Notes on a minibinder for a bacterial DNA-repair methyltransferase

The target is a methylated-DNA--protein-cysteine methyltransferase from Bacillota, an enzyme family that repairs alkylated DNA by moving the alkyl group onto one of its own cysteines. The sequence used here may be one domain of it.

Target sequence: MINKKDNKDKVFYSIYDFPIGKIFIASTQRGVLALFLNHEKKFFSWLNQHFDKNNLYHLQEYNDYLADQLKEYFAGYRQSFEVNLDLRGTEFQKKVWRELQKIPYGKTVTYKELALKVGGANYARAVGGANNKNPISIIIPCHRVIGSDGSLIGYAPGLTIKARLLQLEQYGQTLFNLNFQSQK

The binder is a 72-residue minibinder with three helices.

Starting binder sequence: MRRRYREYSPAELEARARRVDALRDAGRHEEAFRLYKREFFGGSDEEAFRAYLSAFGDEIGADTLEALRASF

Computed backbone of the complex, before any changes:
């Protein structure tokens, strides 16, 4: 069940260029609401499903503090984020997303292992669905969930991005040959 | 644990992922799924298909989806 459009919260969104692609961030006064990688149409479609269009504001500097943390993450020296989250989803989705946040940087778990944490092995398919609906990529690290055979399985932003995030966390920025700094 | 992504070098893993993503972006979903299954999934065709749809199903038109479902 997605949240109703009658939510009156003001939403402030920002768009940033990173070496991995464009990052779309939306926040409310309670915290980070969404972080989408590359998929502009999906990002705004998600916002319009949850919020009145008249409450969406493009305010670029509002999310600069998170963009700065993301620069450090892509440079390979930030392993966790210091942000509040405004999670919108079903109780089951939020349970899955809370368990995802426990997966350490540079580590992975299987969908089966995650399913056991949220209700039992029978939940693996439902857990995969909740992962795909993760509204806050990277910070809620659904990219750290893989198949039992080590396969990538899926990632809504794309398999290329999932591979790059896993490699960054395992090997550091130098494996991507990214010259730090730039966010640039 | 033996993982397929750990069996590939970083460059090989990225190259394989890029091929699947490129086919998806081009709308060539039958080819994308076949390559995805071959490169990234060792389970049954049905399990591979459900995993693919969980991740990418909203990108696929209904007729294409039904054709894919009927193919195995």
């Amino acid at each position: 069940m997605i949240n109703k459009k009658d939510n009156k919260d003001k939403v402030f969104y920002s768009i940033y260029d990173f070496p991995i692609g464009k990052i779309f961030i939306a926040s409310t006064q309670r915290g980070v609401l969404a972080l989408f990688l590359n998929h502009e149409k999906k990002f705004f479609s998600w916002l319009n499903q949850h919020f009145d269009k008249n409450n969406l504001y493009h305010l670029q500097e509002y999310n600069d503090y998170l963009a700065d943390q993301l620069k450090e993450y892509f440079a390979g020296y930030r392993q966790s984020f210091e942000v509040n989250l405004d999670l919108r989803g079903t109780e089951f989705q939020k349970k899955v997303w809370r368990e995802l946040q426990k997966i350490p940087y540079g580590k992975t778990v299987t969908y089966k292992e995650l399913a056991l944490k949220v209700g039992g092995a029978n939940y693996a398919r439902a857990v995969g669905g909740a992962n795909n609906k993760n509204p806050i990529s990277i910070i809620i690290p659904c990219h750290r969930v893989i198949g039992s055979d080590g396969s990538l399985i899926g990632y809504a932003p794309g398999l290329t991005i999932k591979a790059r995030l896993l490699q960054l966390e395992q090997y550091g920025q130098t494996l991507f040959n990214l010259n730090f700094q730039s966010q640039k | 644990m033996r993982r397929r992504y750990r069996e590939y070098s970083p460059a090989e893993l990225e190259a394989r992922a890029r091929r699947v993503d490129a086919l998806r972006d081009a709308g060539r979903h039958e080819e994308a799924f076949r390559l995805y299954k071959r490169e990234f999934f060792g389970g049954s065709d049905e399990e591979a298909f459900r995993a693919y749809l969980s991740a990418f199903g909203d990108e696929i038109g209904a007729d294409t989806l039904e054709a894919l479902r009927a193919s195995f």

Every structure and every effect described here is computed, judged from the modelled interface; nothing has been measured.

The site combines helices and loops of the target. One loop stretch runs from D149 to A156, with G158 just beyond it, and a helical stretch follows from L159 through A163, R164 and Q167 to Y171 and L175. K42, R125 and N132 lie on other helices. In the starting model, the binder's N-terminal loop runs along D149 and G150, and its first helix lies against L159, T160 and R164. D21 on that helix hydrogen-bonds through its side chain to the backbone of L159 and T160. Y36 on the second helix reaches I153 and L159, the loop after it covers I153 and L152, and D58 and E59 on the third helix form salt bridges with K42.

The first candidate is F41M+S54D. Provided both changes are present, the binder's predicted hold on the target tightens by a large margin. F41, in the loop after helix 2, packs against the target's I153; M41 sits only loosely near D149 and S151. On helix 3, S54 lies near G128, G129 and N132, and D54 stays close to N132 alone. Elsewhere, F56 gains packing on G154, while Y36 loses its hydrogen bond to the backbone of I153. These mixed contacts don't account for so large a gain, and the pair doesn't show which change matters. Both are carried into the working design.

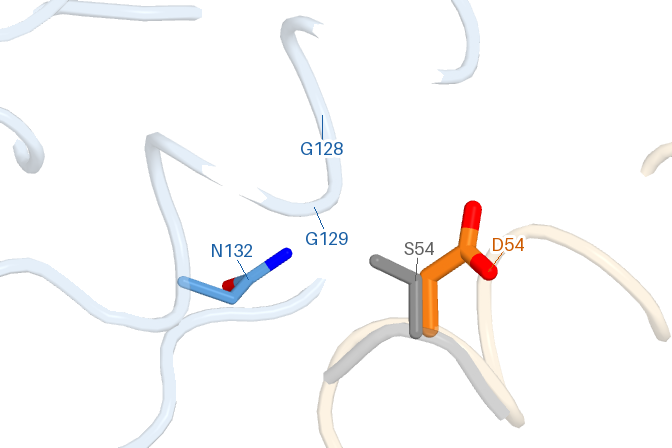
S54D on helix 3, with the old side chain in gray, the new one in orange and the target's G128, G129 and N132 in blue. Throughout, dashed lines are the polar contacts of just the one model drawn; the description keeps to bonds found in a majority of the models.

The next candidate is F40G, one position earlier in the same loop. Under F40G, predicted affinity for the target goes up again, this time by a plain margin. F40 packs on the target's L152 and L159, and glycine gives that up, sitting near D149 and S151. In exchange, the binder's Y5 now packs on G150 and S151, and L13 packs on L152. Losing a bulky side chain may leave the neighbouring segments freer to settle against the target. G40 joins the working design.

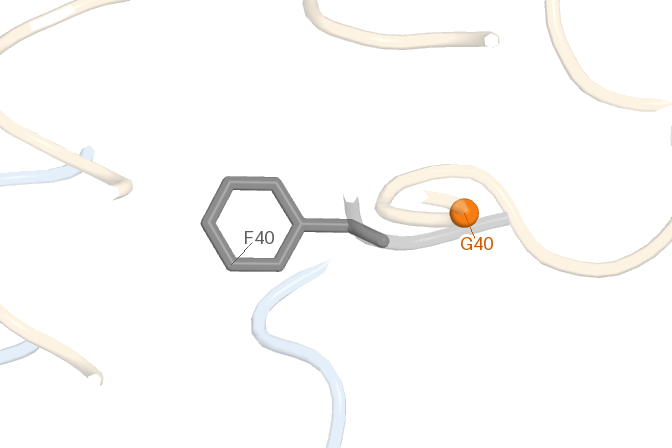
F40G, with the old binder laid onto the new pose; no target residue is close enough to be drawn.

D21L is tried on helix 1. If D21L is made, the binder is predicted to bind the target far worse. D21 packs on the target's G158 and L159 and hydrogen-bonds to T160 and to the backbone of L159 and T160. With leucine, the model no longer places the binder reliably, so there are no new contacts to read. Leucine's side chain cannot form hydrogen bonds, which is a likely reason for the loss. The working design keeps D21.

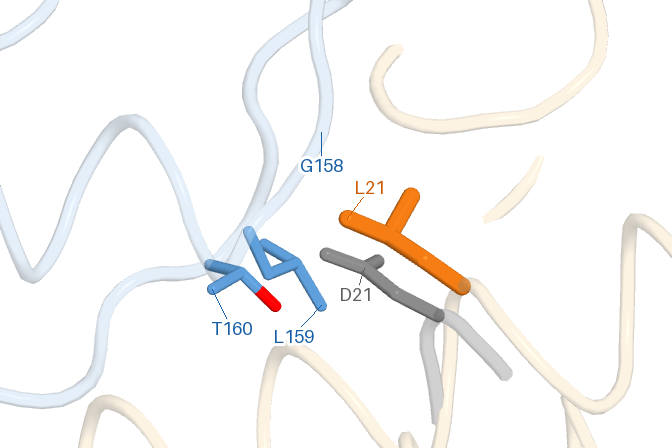
D21L, with the variant laid onto the earlier design's pose and the target's G158, L159 and T160 drawn.

G43I falls in the loop between helices 2 and 3. If the binder is given G43I, it will likely bind the target far worse. G43 lies close to the target's I153 without packing firmly, and I43 makes no lasting contact. The damage shows nearby: L13 comes off L152, Y36 comes off L159, and M41 loses its backbone pairing with I153. A bulky side chain probably doesn't suit this position, where glycine takes up almost no room. G43 stays.

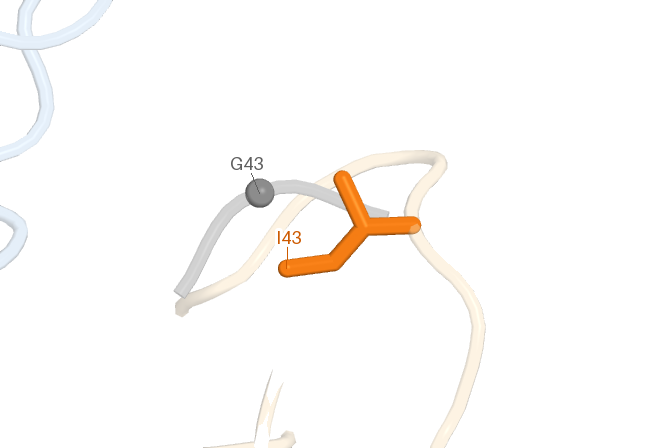
G43I, with the old binder laid onto the new pose; no target residue is close enough to be drawn.

A11D is on the first helix. Provided A11D is present, the binder's predicted hold on the target loosens, by a plain margin. A11 makes no lasting contact, and D11 only comes near the target's Q167. The rest of the interface hardly changes, so the contacts don't explain the drop. A11 is kept.

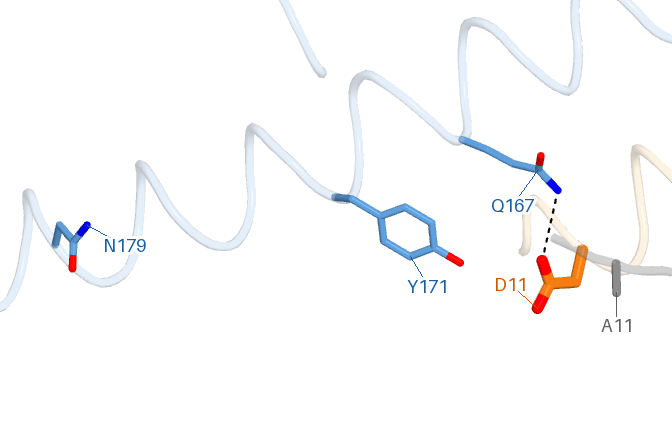
A11D, with the target's Q167, Y171 and N179 drawn.

Y5R+G43Y changes the N-terminal loop and the later loop together. Under this pair, predicted affinity goes down sharply. Y5 packs on the target's G150 and S151; R5 moves to D149, an oppositely charged partner. Y43 stays loosely near I153, as G43 does. M41 loses both its backbone pairing with I153 and its packing on L159, and D58 loses its salt bridge with K42. Bulk at 43 may again be at fault, as it was with isoleucine, but the pair leaves the part played by R5 open. Neither change is kept.

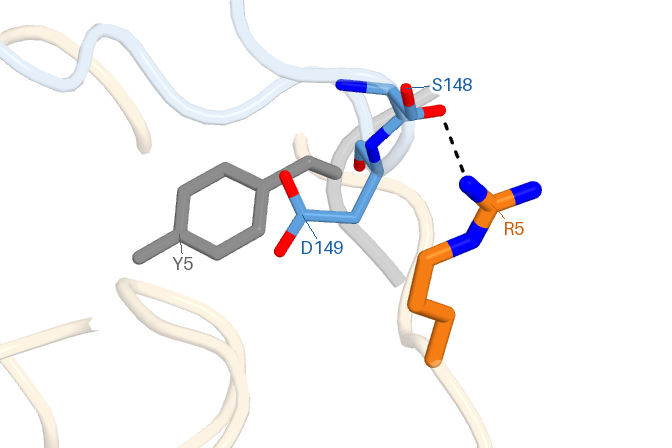
Y5R, with the old binder laid onto the new pose and the target's S148 and D149 drawn.

R24E+F56D is next, on helices 1 and 3. If both changes are made, the binder is predicted to bind the target far worse. R24 sits near the target's K42, like charge beside like, and E24 makes no lasting contact. F56 packs on L159, whereas D56 hydrogen-bonds to N132. The whole binder shifts, and L13 and M41 lose their packing on L152 and L159. Swapping a greasy ring for a charged side chain beside L159 is a plausible cause, though R24E is not ruled out. The working design is unchanged.

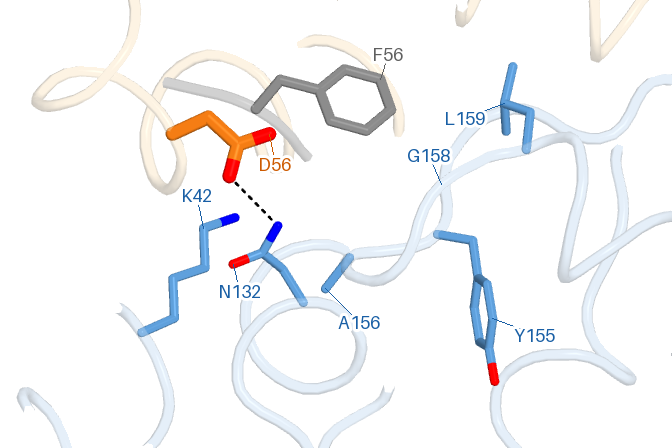
F56D, with the target's K42, N132, Y155, A156, G158 and L159 drawn.

L13M+R50K pairs a change on helix 1 with one on helix 3. If the binder is given both, it will likely bind the target no differently. L13 packs on the target's L152, and M13 touches it more lightly. R50 packs on R125 despite the matching charge, and K50 does the same. Both swaps preserve the general character of the side chain, greasy for greasy and positive for positive, which fits the flat result. Neither is carried forward.

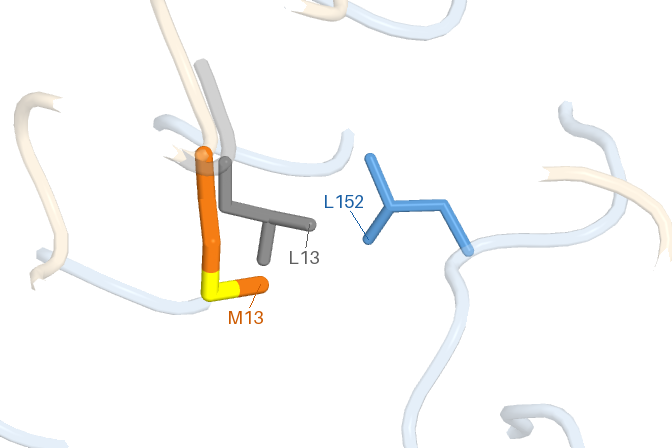
L13M, with the target's L152 drawn.

Y36L, on helix 2, is tested alone. Provided Y36L is present, the binder's predicted hold on the target loosens severely. Y36 packs on the target's I153 and L159, and its side chain hydrogen-bonds to the backbone of I153. L36 only skims those two residues, the binder shifts, and Y5 loses its packing on G150 and S151. Leucine is greasy but has neither the ring nor the hydroxyl, a likely reason for the loss. Y36 stays.

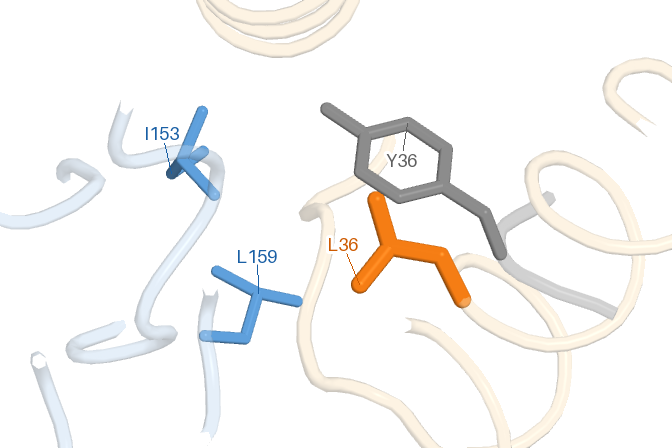
Y36L, with the target's I153 and L159 drawn.

L13V+R50K returns to positions 13 and 50. Under this pair, predicted affinity goes up by a plain margin. V13 keeps the packing on the target's L152 that L13 has, and K50 still packs on R125. Since K50 beside M13 made no difference, valine appears to suit position 13 better than methionine does, perhaps because its smaller side chain fits there. L13V has not been tried without K50, however. Both changes enter the working design.

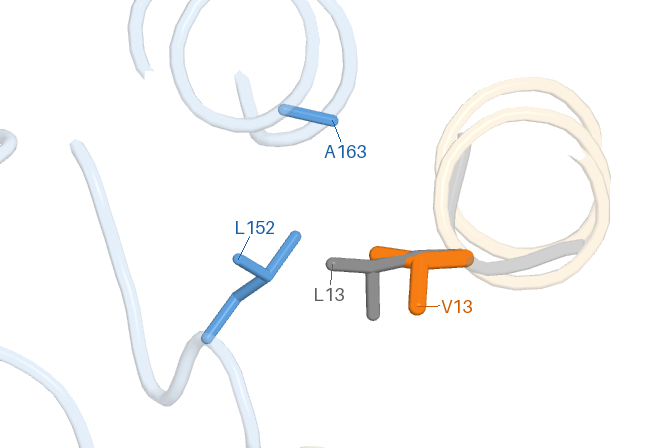
L13V, with the target's L152 and A163 drawn.

Y5F+E14L comes next. If both changes are made, the binder is predicted to bind the target about equally well. F5 keeps the packing on the target's G150 and S151 and adds L152. E14 forms a salt bridge with R164 and a hydrogen bond with Q167; L14 gives up both but packs on R164 and N179. Greasy packing may make up for the lost polar contacts, though the two changes could also be offsetting each other. The working design stays as it is.

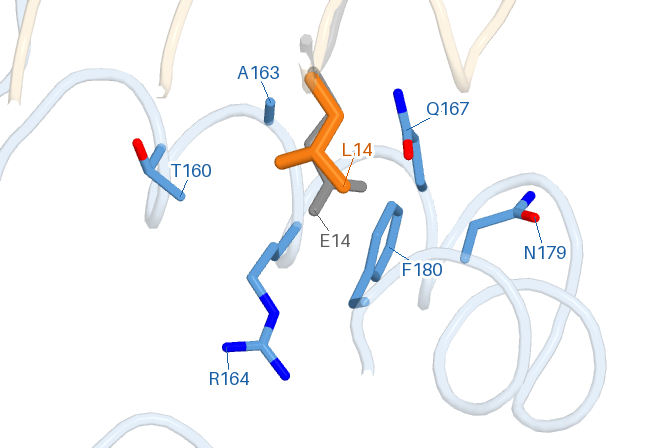
E14L, with the target's T160, A163, R164, Q167, N179 and F180 drawn.

D21Y revisits position 21. If the binder is given D21Y, it will likely bind the target far worse. As with leucine, the model finds no dependable placement, and the aspartate's hydrogen bonds to T160 and to the backbone of L159 and T160 can't be counted on. Tyrosine is polar at its tip but much larger and uncharged, so it is probably a poor stand-in for a short acidic side chain. D21 stays.

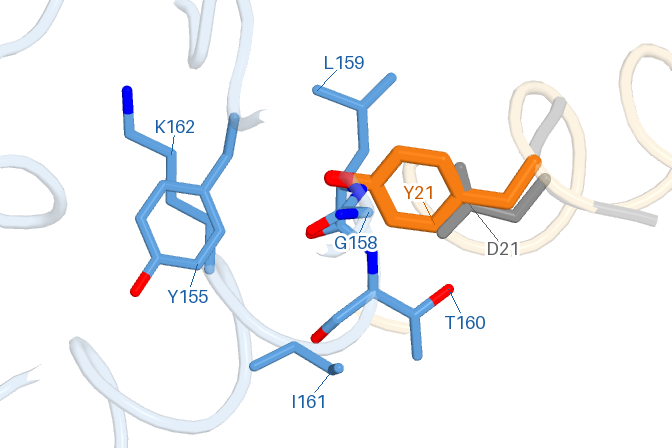
D21Y, with the variant laid onto the earlier design's pose and the target's Y155, G158, L159, T160, I161 and K162 drawn.

M1F+R4Y alters the N-terminal loop. Provided both are present, the binder's predicted hold on the target loosens severely. Neither M1 nor R4 makes lasting contact in the working design. F1 packs on the target's Q170, and Y4 packs on G150 and S151 and pairs with D149 through the backbone. Against these gains, Y5 loses S151, A55 loses G154, and D58 trades K42 for K133. Added contacts evidently don't guarantee better predicted binding. The pair is dropped.

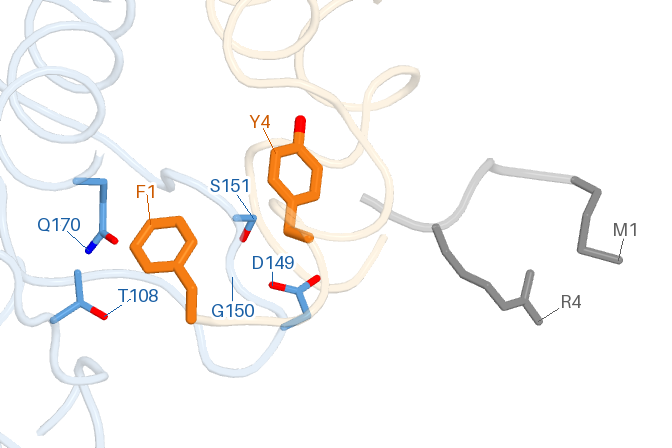
M1F and R4Y, with the old binder laid onto the new pose and the target's T108, D149, G150, S151 and Q170 drawn.

R4Y+D25E keeps the tyrosine at 4 but leaves M1 alone. Under this pair, predicted affinity holds steady. Y4 now only comes near the target's G150, and neither D25 nor E25 on helix 1 makes lasting contact, which fits the small effect. R4Y is therefore not damaging in this setting, which casts suspicion on M1F in the previous candidate. Nothing is carried forward.

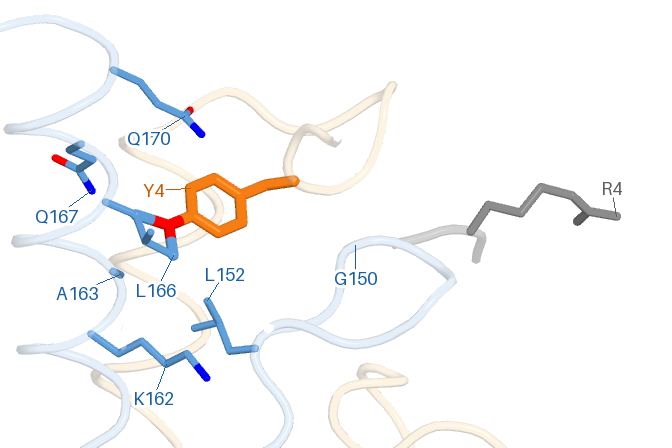
R4Y, with the old binder laid onto the new pose and the target's G150, L152, K162, A163, L166, Q167 and Q170 drawn.

K37R is on helix 2. If K37R is made, the binder is predicted to bind the target about equally well. Neither side chain has a lasting contact with the target, and the positive charge is kept, so little change is unsurprising. K37 remains.

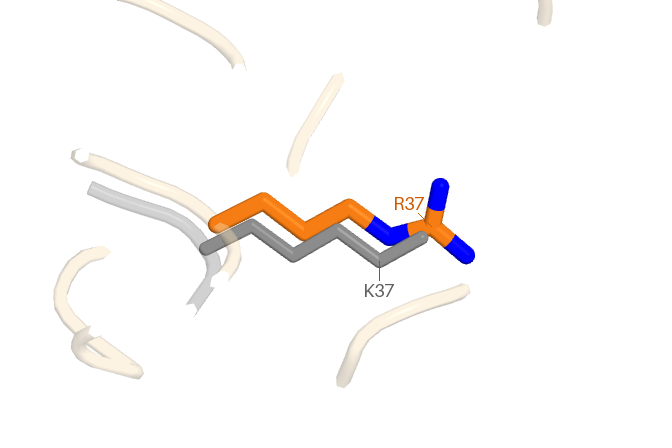
K37R, with no target residue close enough to be drawn.

D25E now stands alone. If the binder is given D25E, it will likely bind the target no differently. The acidic charge is kept and neither version touches the target steadily. R6 gains packing on D149 while R18 loses a backbone hydrogen bond to T160, with no visible net effect. D25 remains.

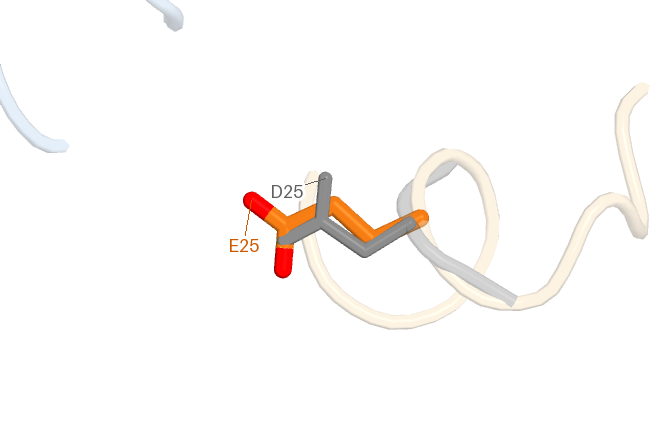
D25E, with no target residue close enough to be drawn.

Y36R+A55R puts arginines on helices 2 and 3. Provided both are present, the binder's predicted hold on the target loosens severely. Y36 holds the target's I153 and L159, and A55 packs on G154; with the arginines, the model gives no trustworthy placement. A long charged side chain is probably a poor match for the greasy I153 and L159, though A55R may share the blame. The pair is not kept.

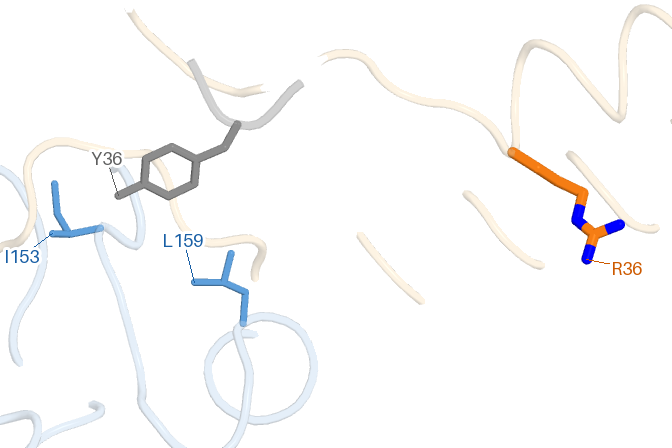
Y36R, with the variant laid onto the earlier design's pose and the target's I153 and L159 drawn.

The best design overall is therefore the starting binder with F41M+S54D, F40G and L13V+R50K. Its predicted binding is far better than the start's, and its interface is modelled with confidence.

Final binder sequence: MRRRYREYSPAEVEARARRVDALRDAGRHEEAFRLYKREGMGGSDEEAFKAYLDAFGDEIGADTLEALRASF

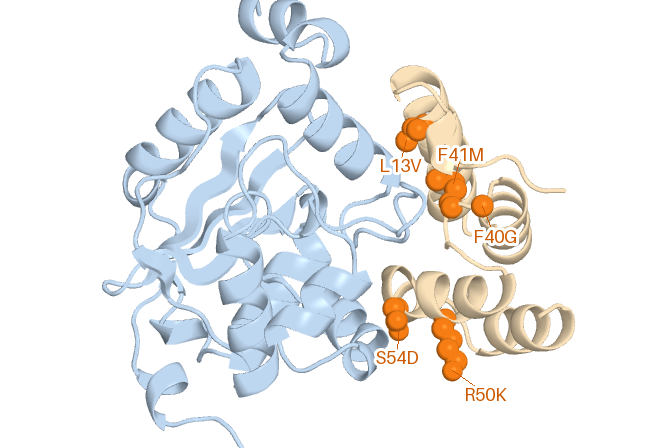
The whole final complex, with the target in pale blue, the binder in pale orange and the side chains that differ from the start as orange spheres.

For this target, the predictions most clearly favor an aspartate at 21, facing L159 and T160; leucine and tyrosine each fail there on their own. They also favor tyrosine at 36, where a ring and a hydroxyl meet I153 and L159. Leucine alone is much worse, and arginine fails in company with A55R. Position 43 wants glycine, since isoleucine alone is costly and tyrosine fails alongside Y5R.

Glycine is favored over phenylalanine at 40. Against L152, position 13 wants a compact greasy side chain, with valine the best seen, though only together with K50. Methionine at 41 and aspartate at 54 are favored as a pair, their shares unknown. Phenylalanine at 56 looks worth keeping beside L159, but its replacement was tested only with R24E.

Position 5 accepts either aromatic ring against G150 and S151, at least when E14L is also present, and that same pair suggests the salt bridge to R164 is not indispensable. Positions 25 and 37 tolerate swaps that keep their charge. The predictions advise against an acid at 11 and, less certainly, phenylalanine at 1. The salt bridges from D58 and E59 to K42 persist in the final model, but neither residue was varied, so their worth remains untested.